Engineer: The target is a tail assembly chaperone protein: MDKKLLDALAAKAEQRKADKAKAKQFEVGGQMLDFVKIGHTAQLDAYEAFIEASGNVSTSLSIAAQVIYDCCPALQEPALHAALGITDPYDTVWALMSVREVNVLGQQIFAWLELLPEDENAKAEQDPAKN

The starting binder is a nanobody: QVQLQESGGGLVQAGGSLRLSCAASGSKLRISRLTWYRQAPGKQREWVATMTRYGKKNYASSVEGRFTLSRDNAKNTVYLQMNSLKPEDTAVYYCNLYQDLQKYWGQGTQVTVSS

Structure prediction before any mutation:
């Protein structure tokens, strides 16, 4: 194997490992919160569930809310659930976000997890650095 | 019509194990979020564990490492494997199904852990 090719592929693998470790911020309830990627198997299962729910709004929104919760450690804090009077932790998302906000953020998270294509308008204004 | 049936409760010594089952009819567990709650006498119902529609499992800190969720889609059943049981785990355990913005409850199964 050509050493130049080997070095390029090794560098790409190292870049992907670093990108997987990065947190990204999204807005929830007026606050910029850190989001962390869920495990690879859960990402694929969530995408499959989302595709299967196509055409069923309540099911699609439920999946989006579950993914928002699972990717956002701040929403998972027991102190927050207690302060909001919430018994089901997954109700936290609906206490803080509208249907529109869940739909928008859910799609942004699936794009960030590399499960959906990026918004075409966002590509036209994209910073050279990768999202 | 969605119906849930819990089973597998009983009396067990501290340190022992039980496996609870929640069988669903009228809906598929694969398309729903399923949650276990428990309620001890004189206490509020508390969250124990959740399996999302896509199979992600989350646990209350009091049970993490001791309790394990699993699902058998062919039998339309979710299980809660409860290991290293403590007297403070004594409660009625309820399964709950969340589907289409509605929550459905089973009747509960008693778990009693003797010291």
């Amino acid at each position: 194997m050509d050493k130049k090719l080997l070095d390029a592929l090794a560098a790409k693998a190292e870049q992907r490992k670093a990108d997987k470790a990065k947190a990204k911020q999204f807005e929830v309830g007026g606050q910029m919160l850190d989001f962390v990627k869920i495990g690879h198997t859960a990402q694929l299962d969530a995408y499959e569930a989302f595709i299967e729910a196509s055409g069923n709004v309540s099911t699609s929104l439920s999946i989006a809310a579950q993914v928002i919760y699972d990717c956002c450690p701040a929403l998972q804090e027991p102190a927050l659930h207690a302060a909001l009077g919430i018994t089901d932790p997954y109700d936290t998302v609906w206490a803080l976000m509208s249907v529109r906000e869940v739909n928008v953020l859910g799609q942004q998270i699936f794009a960030w997890l590399e499960l959906l294509p990026e918004d075409e308008n966002a590509k036209a204004e994209q910073d050279p650095a990768k999202n | 019509q969605v119906q849930l049936q819990e089973s597998g409760g009983g009396l067990v010594q501290a340190g022992g194990s039980l496996r609870l089952s929640c069988a669903a009819s009228g809906s598929k567990l694969r398309i729903s979020r399923l949650t276990w709650y428990r309620q001890a006498p004189g206490k509020q119902r508390e969250w124990v564990a959740t399996m999302t529609r896509y199979g992600k499992k989350n646990y209350a800190s009091s049970v993490e490492g001791r309790f394990t969720l699993s699902r058998d889609n062919a039998k339309n059943t979710v299980y809660l494997q409860m290991n290293s049981l403590k007297p403070e785990d004594t409660a009625v355990y309820y399964c709950n199904l969340y589907q289409d913005l509605q929550k459905y409850w089973g009747q509960g199964t008693q778990v009693t852990v003797s010291s």

Where do they meet?

Analyst: On a mostly helical surface, where the target's acidic Glu52, Asp70, Asp88 and Asp91 lie around Ile63, Gln66 and Tyr90. All three nanobody CDRs and some framework reach it. Numbering runs sequentially along each chain. Every structure and binding effect here is computed, not measured.

Engineer: Call the best design so far the template. Would L29F+K56R hurt binding?

Analyst: No, it's predicted to help, and becomes the template. In CDR2, Lys56 lies against the target's Asp70, and Arg56 adds a salt bridge there. CDR1 position 29 makes no lasting contact with either side chain. This step can't separate the two mutations' effects.

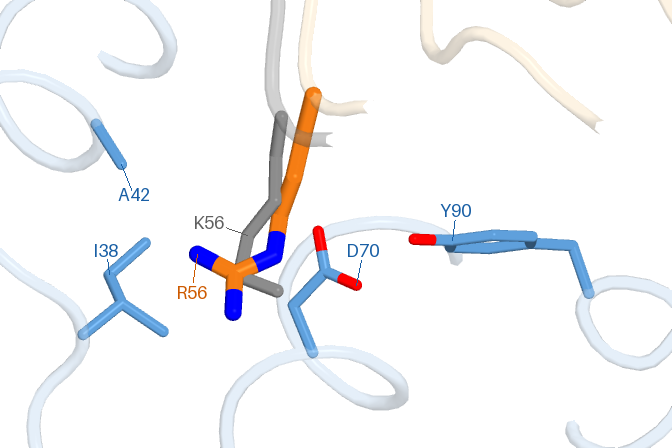
K56R near target Asp70 and Tyr90, with the old side chain gray, the new one orange and target residues blue. The close-ups each come from a single predicted structure, whose polar contacts are dashed; only those that persist from model to model count as bonds in the text.

Engineer: True or false: Y54R+N58D+L101A would outperform the template.

Analyst: False, it's predicted to do far worse, with no reliable docking. In the template, CDR2's Tyr54 nestles among the target's Asp45, Ala46, Ile63, Gln66 and Val67, hydrogen bonding to Asp70 and the backbone of Gln66 and Val67. Asn58 bonds to target Tyr90, and CDR3's Leu101 touches target Ser58 and Trp94. Any of these replacements could matter.

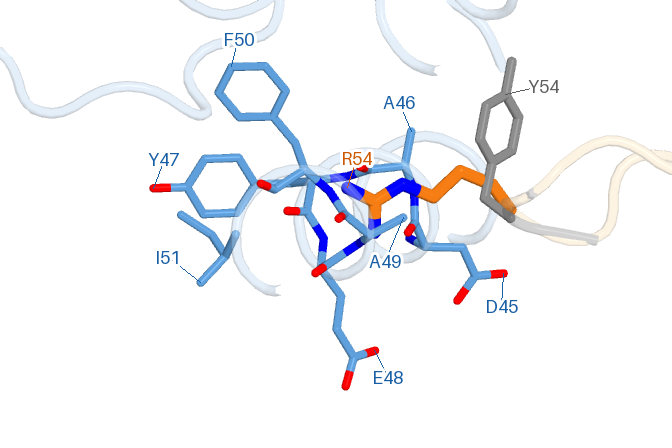
Y54R overlaid on the earlier pose, near target Asp45, Ala46 and Ala49.

Engineer: Does Y54R+Q102V bind more tightly or more loosely?

Analyst: Far more loosely, by prediction, again without a dependable pose. CDR3's Gln102 has no stable contact to lose, so suspicion falls on Y54R. Despite the nearby acids, arginine probably can't replace the ring's snug fit.

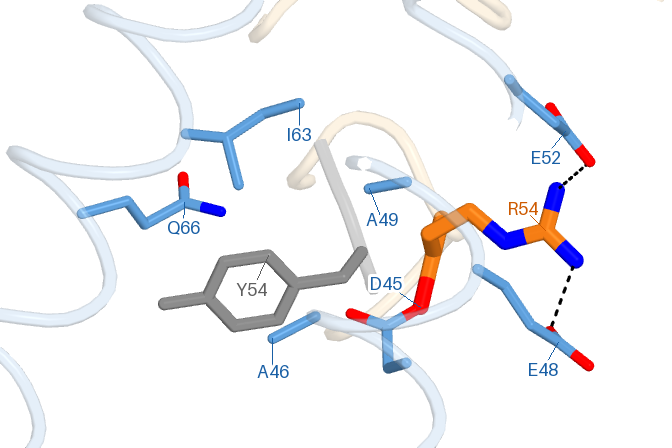
Y54R near target Asp45, Ile63 and Gln66.

Engineer: What's the verdict on R33M?

Analyst: Unfavorable, with weaker predicted binding. Methionine preserves this CDR1 residue's packing against the target's Gln66 and Tyr90, but loses arginine's salt bridges to Asp88 and Asp91. The positive charge seems to matter.

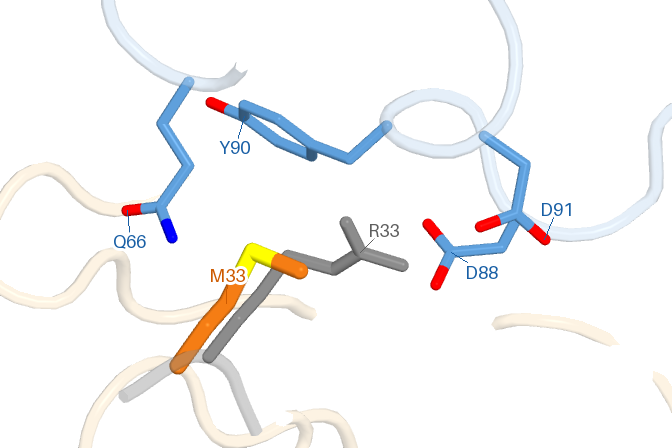
R33M beside target Gln66, Asp88, Tyr90 and Asp91.

Engineer: With T35R+Y54R+L101F, should we expect improvement?

Analyst: No, expect a steep decline, with no credible pose. CDR1's Thr35 only grazes the target's Asp88, and both it and Leu101 become bulkier. Y54R is common to all three variants that dock unreliably, though never tested alone.

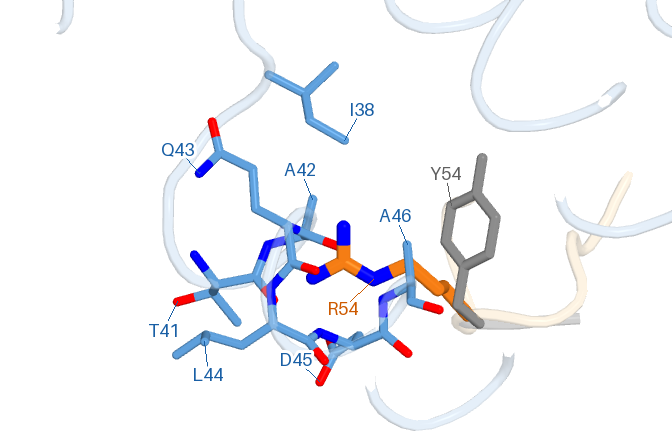
Y54R overlaid on the earlier pose, near target Ala42, Asp45 and Ala46.

Engineer: Does S32Q+R33M+D100T push affinity up or down?

Analyst: Sharply down in the prediction, and the pose is uncertain. R33M already costs binding alone. Enlarging CDR1's Ser32, which skims target Ser62 and Gln66, or replacing CDR3's Asp100, which hydrogen bonds to target Ser58, may add to that.

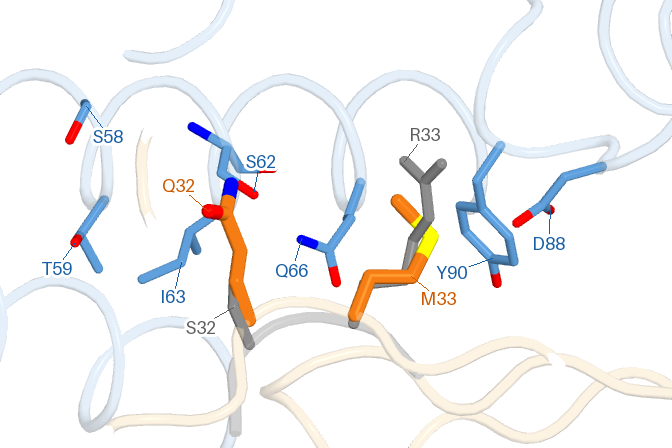
R33M and S32Q overlaid on the earlier pose, near target Ser62, Gln66 and Asp88.

Engineer: Would R53S hurt binding?

Analyst: No, it should help, according to the model, and it becomes the template. CDR2 gives up a salt bridge to the target's Glu52, but serine keeps the backbone hydrogen bond to Gln66 and adds another. Meanwhile the binder's Ile31 settles against target Ala49, Glu52 and Ala53. Arginine was probably taking up that room.

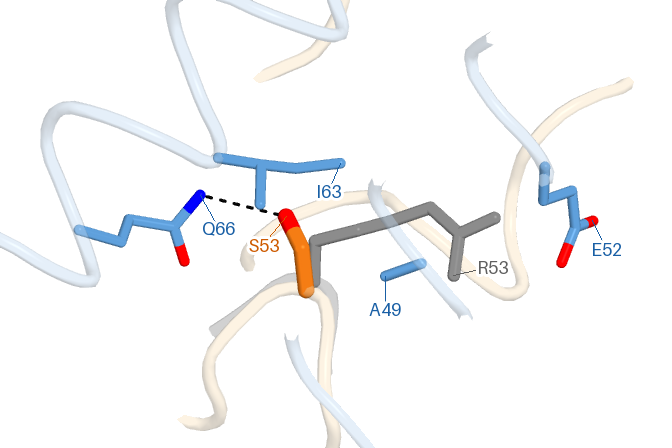
R53S beside target Ala49, Glu52, Ile63 and Gln66.

Engineer: True or false: R56K would beat the template.

Analyst: False, a tie is predicted, so arginine stays. Here both side chains rest on the target's Asp70 and form a salt bridge with it. Either positive residue seems adequate, so the first step's gain can't simply be credited to arginine.

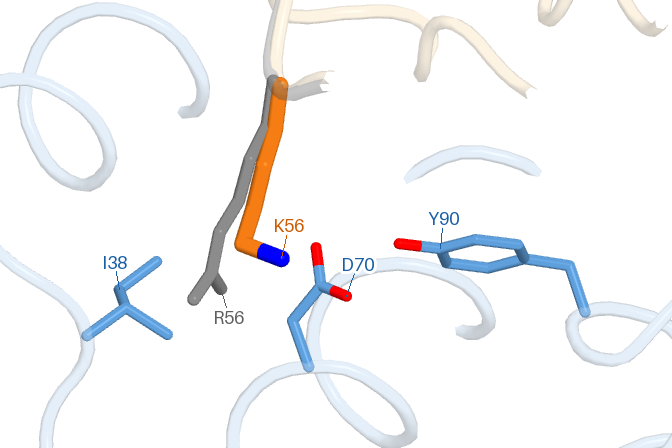
R56K near target Ile38, Asp70 and Tyr90.

Engineer: Is D100Q tighter or looser?

Analyst: Neither; predicted binding is about the same. Asp100's hydrogen bond, now to target Thr59, gives way to glancing contacts with Asn56, Ser58 and Thr59. That bond appears dispensable.

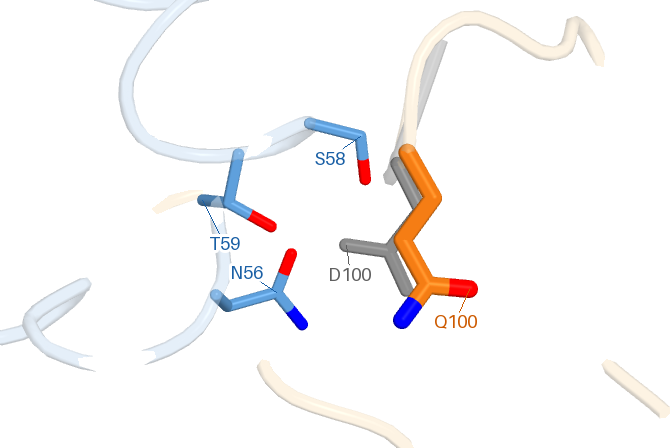
D100Q near target Asn56, Ser58 and Thr59.

Engineer: What's the verdict on N58T?

Analyst: Neutral in the model. Threonine loses asparagine's hydrogen bond to the target's Tyr90 and only brushes the ring, so this CDR2 bond apparently adds little.

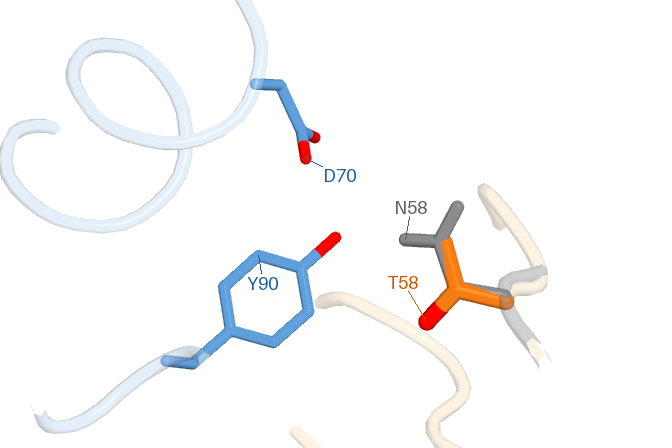
N58T near target Asp70 and Tyr90.

Engineer: Should we expect R33F+T50L+R56H to improve things?

Analyst: No, expect a large decline. Phe33 and His56 keep their packing but lose the salt bridges to target Asp88, Asp91 and Asp70. In CDR2, Leu50 touches target Pro89 where threonine touched Tyr90, and the binder's Ile31 loses its new contacts. Lost charge pairing plausibly explains part of the drop.

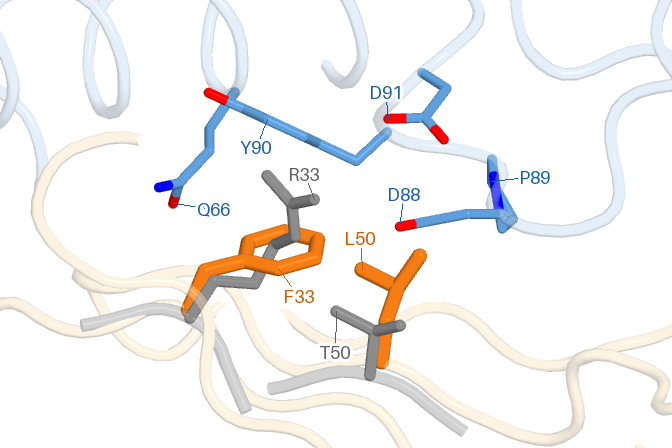
R33F and T50L near target Asp88, Pro89, Tyr90 and Asp91.

Engineer: Does S53G move affinity up or down?

Analyst: Neither direction, the prediction suggests, so serine stays. Glycine retains only the backbone hydrogen bond to the target's Gln66. Serine's advantage over arginine therefore seems to come from its size more than its hydroxyl.

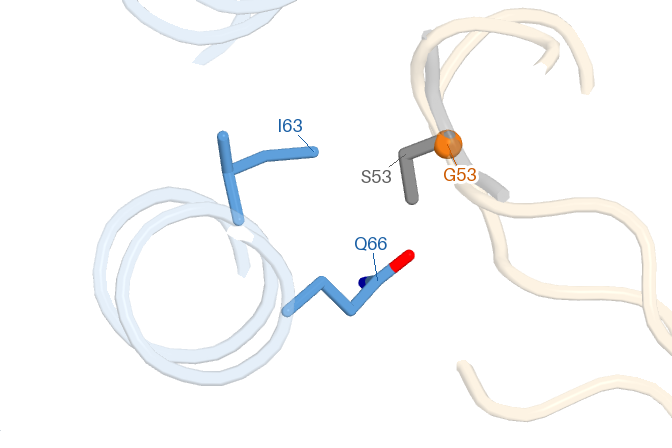
S53G beside target Ile63 and Gln66.

Engineer: Would S53R+L101Y hurt?

Analyst: Yes, it's predicted to hurt badly. Arg53 regains the salt bridge to target Glu52, but the binder's Ile31 loses its hold on Ala49, Glu52 and Ala53, reversing the earlier trade. Tyr101 keeps target Ser58 and Trp94 but misses leucine's contact with Ser62, which may add to the cost.

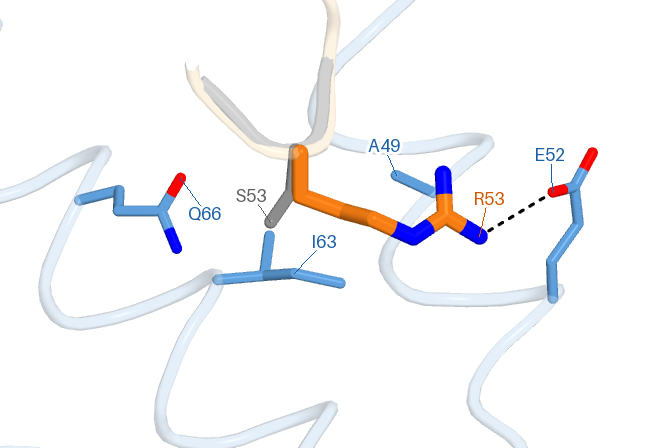
S53R beside target Ala49, Glu52, Ile63 and Gln66.

Engineer: True or false: R30Q+R33K would outperform the template.

Analyst: False, the two should tie in predicted binding. In CDR1, Gln30 loses the salt bridge to target Glu52. Lys33 drops the bridge to Asp91 but keeps Asp88 and the packing on Gln66 and Tyr90. Compared with methionine, this suggests position 33 needs a positive charge, though not necessarily arginine.

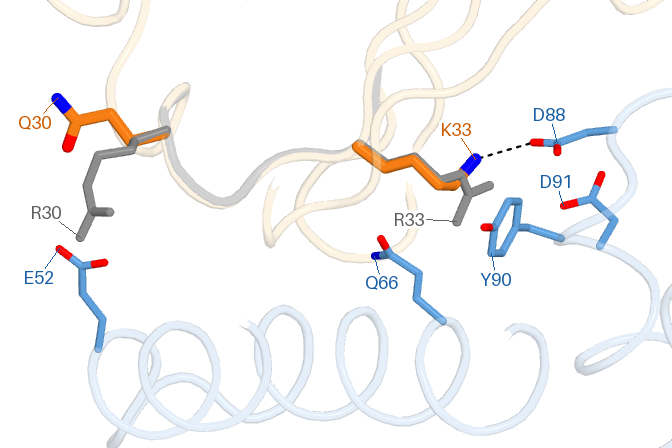
R33K and R30Q near target Glu52, Asp88 and Asp91.

Engineer: Is S53H+K103R tighter or looser?

Analyst: Looser, by prediction. His53 leans on target Ile63, and the binder's Ile31 loses Ala49 and Ala53, consistent with crowding again. In CDR3, Arg103 pairs only with target Asp91, whereas lysine also reaches Asp88. Either could contribute.

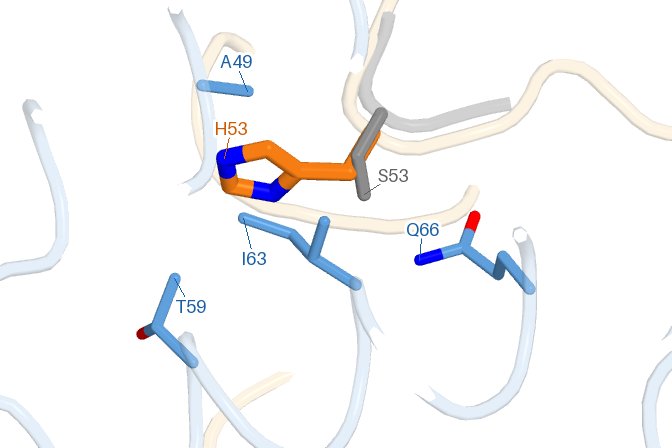
S53H near target Ala49, Ile63 and Gln66.

Engineer: What's the verdict on T35G+R56K+N58V?

Analyst: Favorable: predicted binding improves, and this becomes the template. Val58 lays a nonpolar side chain on target Tyr90 in place of a hydrogen bond, and Lys56 still pairs with Asp70. Gly35 no longer grazes target Asp88, which trades the binder's Tyr37 for contacts with Trp47 and Thr50. Arg33 also bonds to Tyr90's backbone. R56K alone is neutral, so the other two mutations probably supply the gain, in unknown shares.

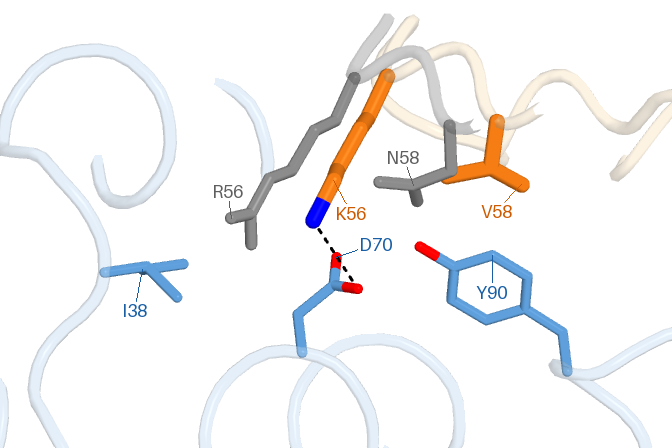
R56K and N58V near target Asp70 and Tyr90.

Engineer: With T50I+T52F, should we expect improvement?

Analyst: No, expect a large drop. Both CDR2 threonines sit against the target's Tyr90, and Thr50 hydrogen bonds to Asp88. Ile50 instead touches Pro89 and Phe52 touches Asp70, while the binder's Arg33 loses its bonds to Asp91 and Tyr90's backbone. Bulkier, nonpolar residues seem to disrupt this close fit.

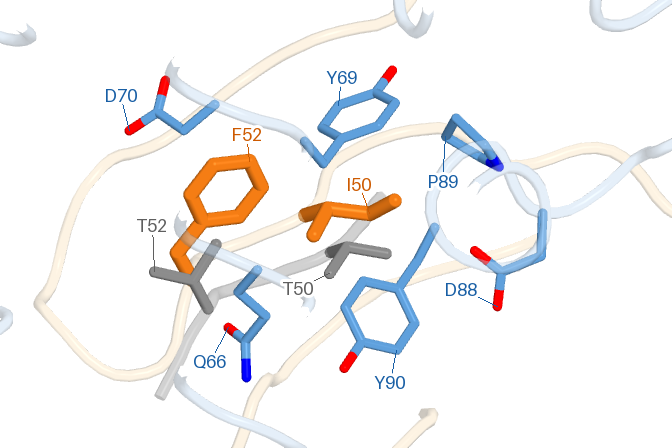
T52F and T50I near target Asp70, Asp88, Pro89 and Tyr90.

Engineer: Does I31V+S53G+Y54W push affinity up or down?

Analyst: Down, in the prediction. The shorter Val31 misses target Ala53, and Gly53 has no lasting contact. Trp54 packs broadly and still bonds to Asp70, but lacks tyrosine's hydrogen bonds to the backbone of Gln66 and Val67. S53G is neutral on an earlier template, which points tentatively to the other two.

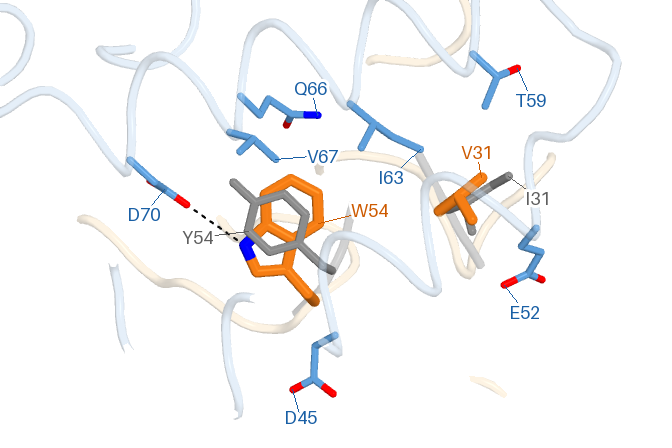
Y54W and I31V near target Glu52, Gln66, Val67 and Asp70.

Engineer: Which design comes out best?

Analyst: The one carrying L29F+T35G+R53S+N58V, with position 56 back to lysine. It's predicted to bind far better than the start, with a confidently modelled interface: QVQLQESGGGLVQAGGSLRLSCAASGSKFRISRLGWYRQAPGKQREWVATMTSYGKKVYASSVEGRFTLSRDNAKNTVYLQMNSLKPEDTAVYYCNLYQDLQKYWGQGTQVTVSS

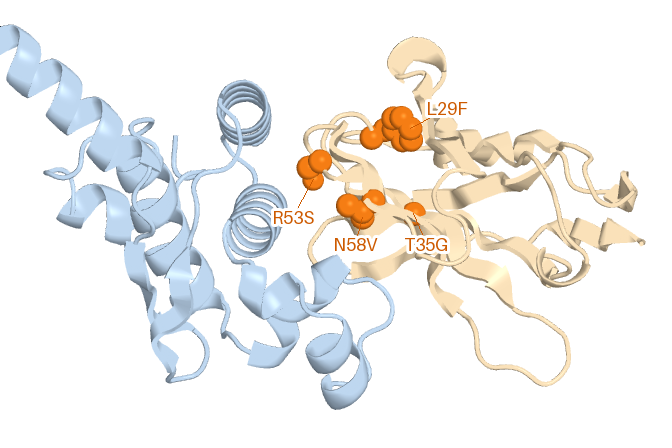
The final complex, target pale blue and binder pale orange, with side chains that differ from the start as orange spheres.

Engineer: So what does this target want?

Analyst: The predictions favor Tyr54, packed among the target's helices and hydrogen bonded to Gln66, Val67 and Asp70. They favor positive residues at binder position 33, facing Asp88 and Asp91, and at 56, facing Asp70. Position 53 does best small, apparently letting Ile31 reach target Ala49 and Ala53. Around target Tyr90 and Asp88, the best design has threonines at 50 and 52, valine at 58 and glycine at 35, while Leu101 covers target Ser58, Ser62 and Trp94. The binder's Arg30 and Asp100 look replaceable.

They argue against removing the charge at 33 or adding bulk at 53 and, from combined mutations only, against replacing Tyr54 or enlarging 50 and 52. Even on this acidic surface, a salt bridge seems not worth the packing it displaces.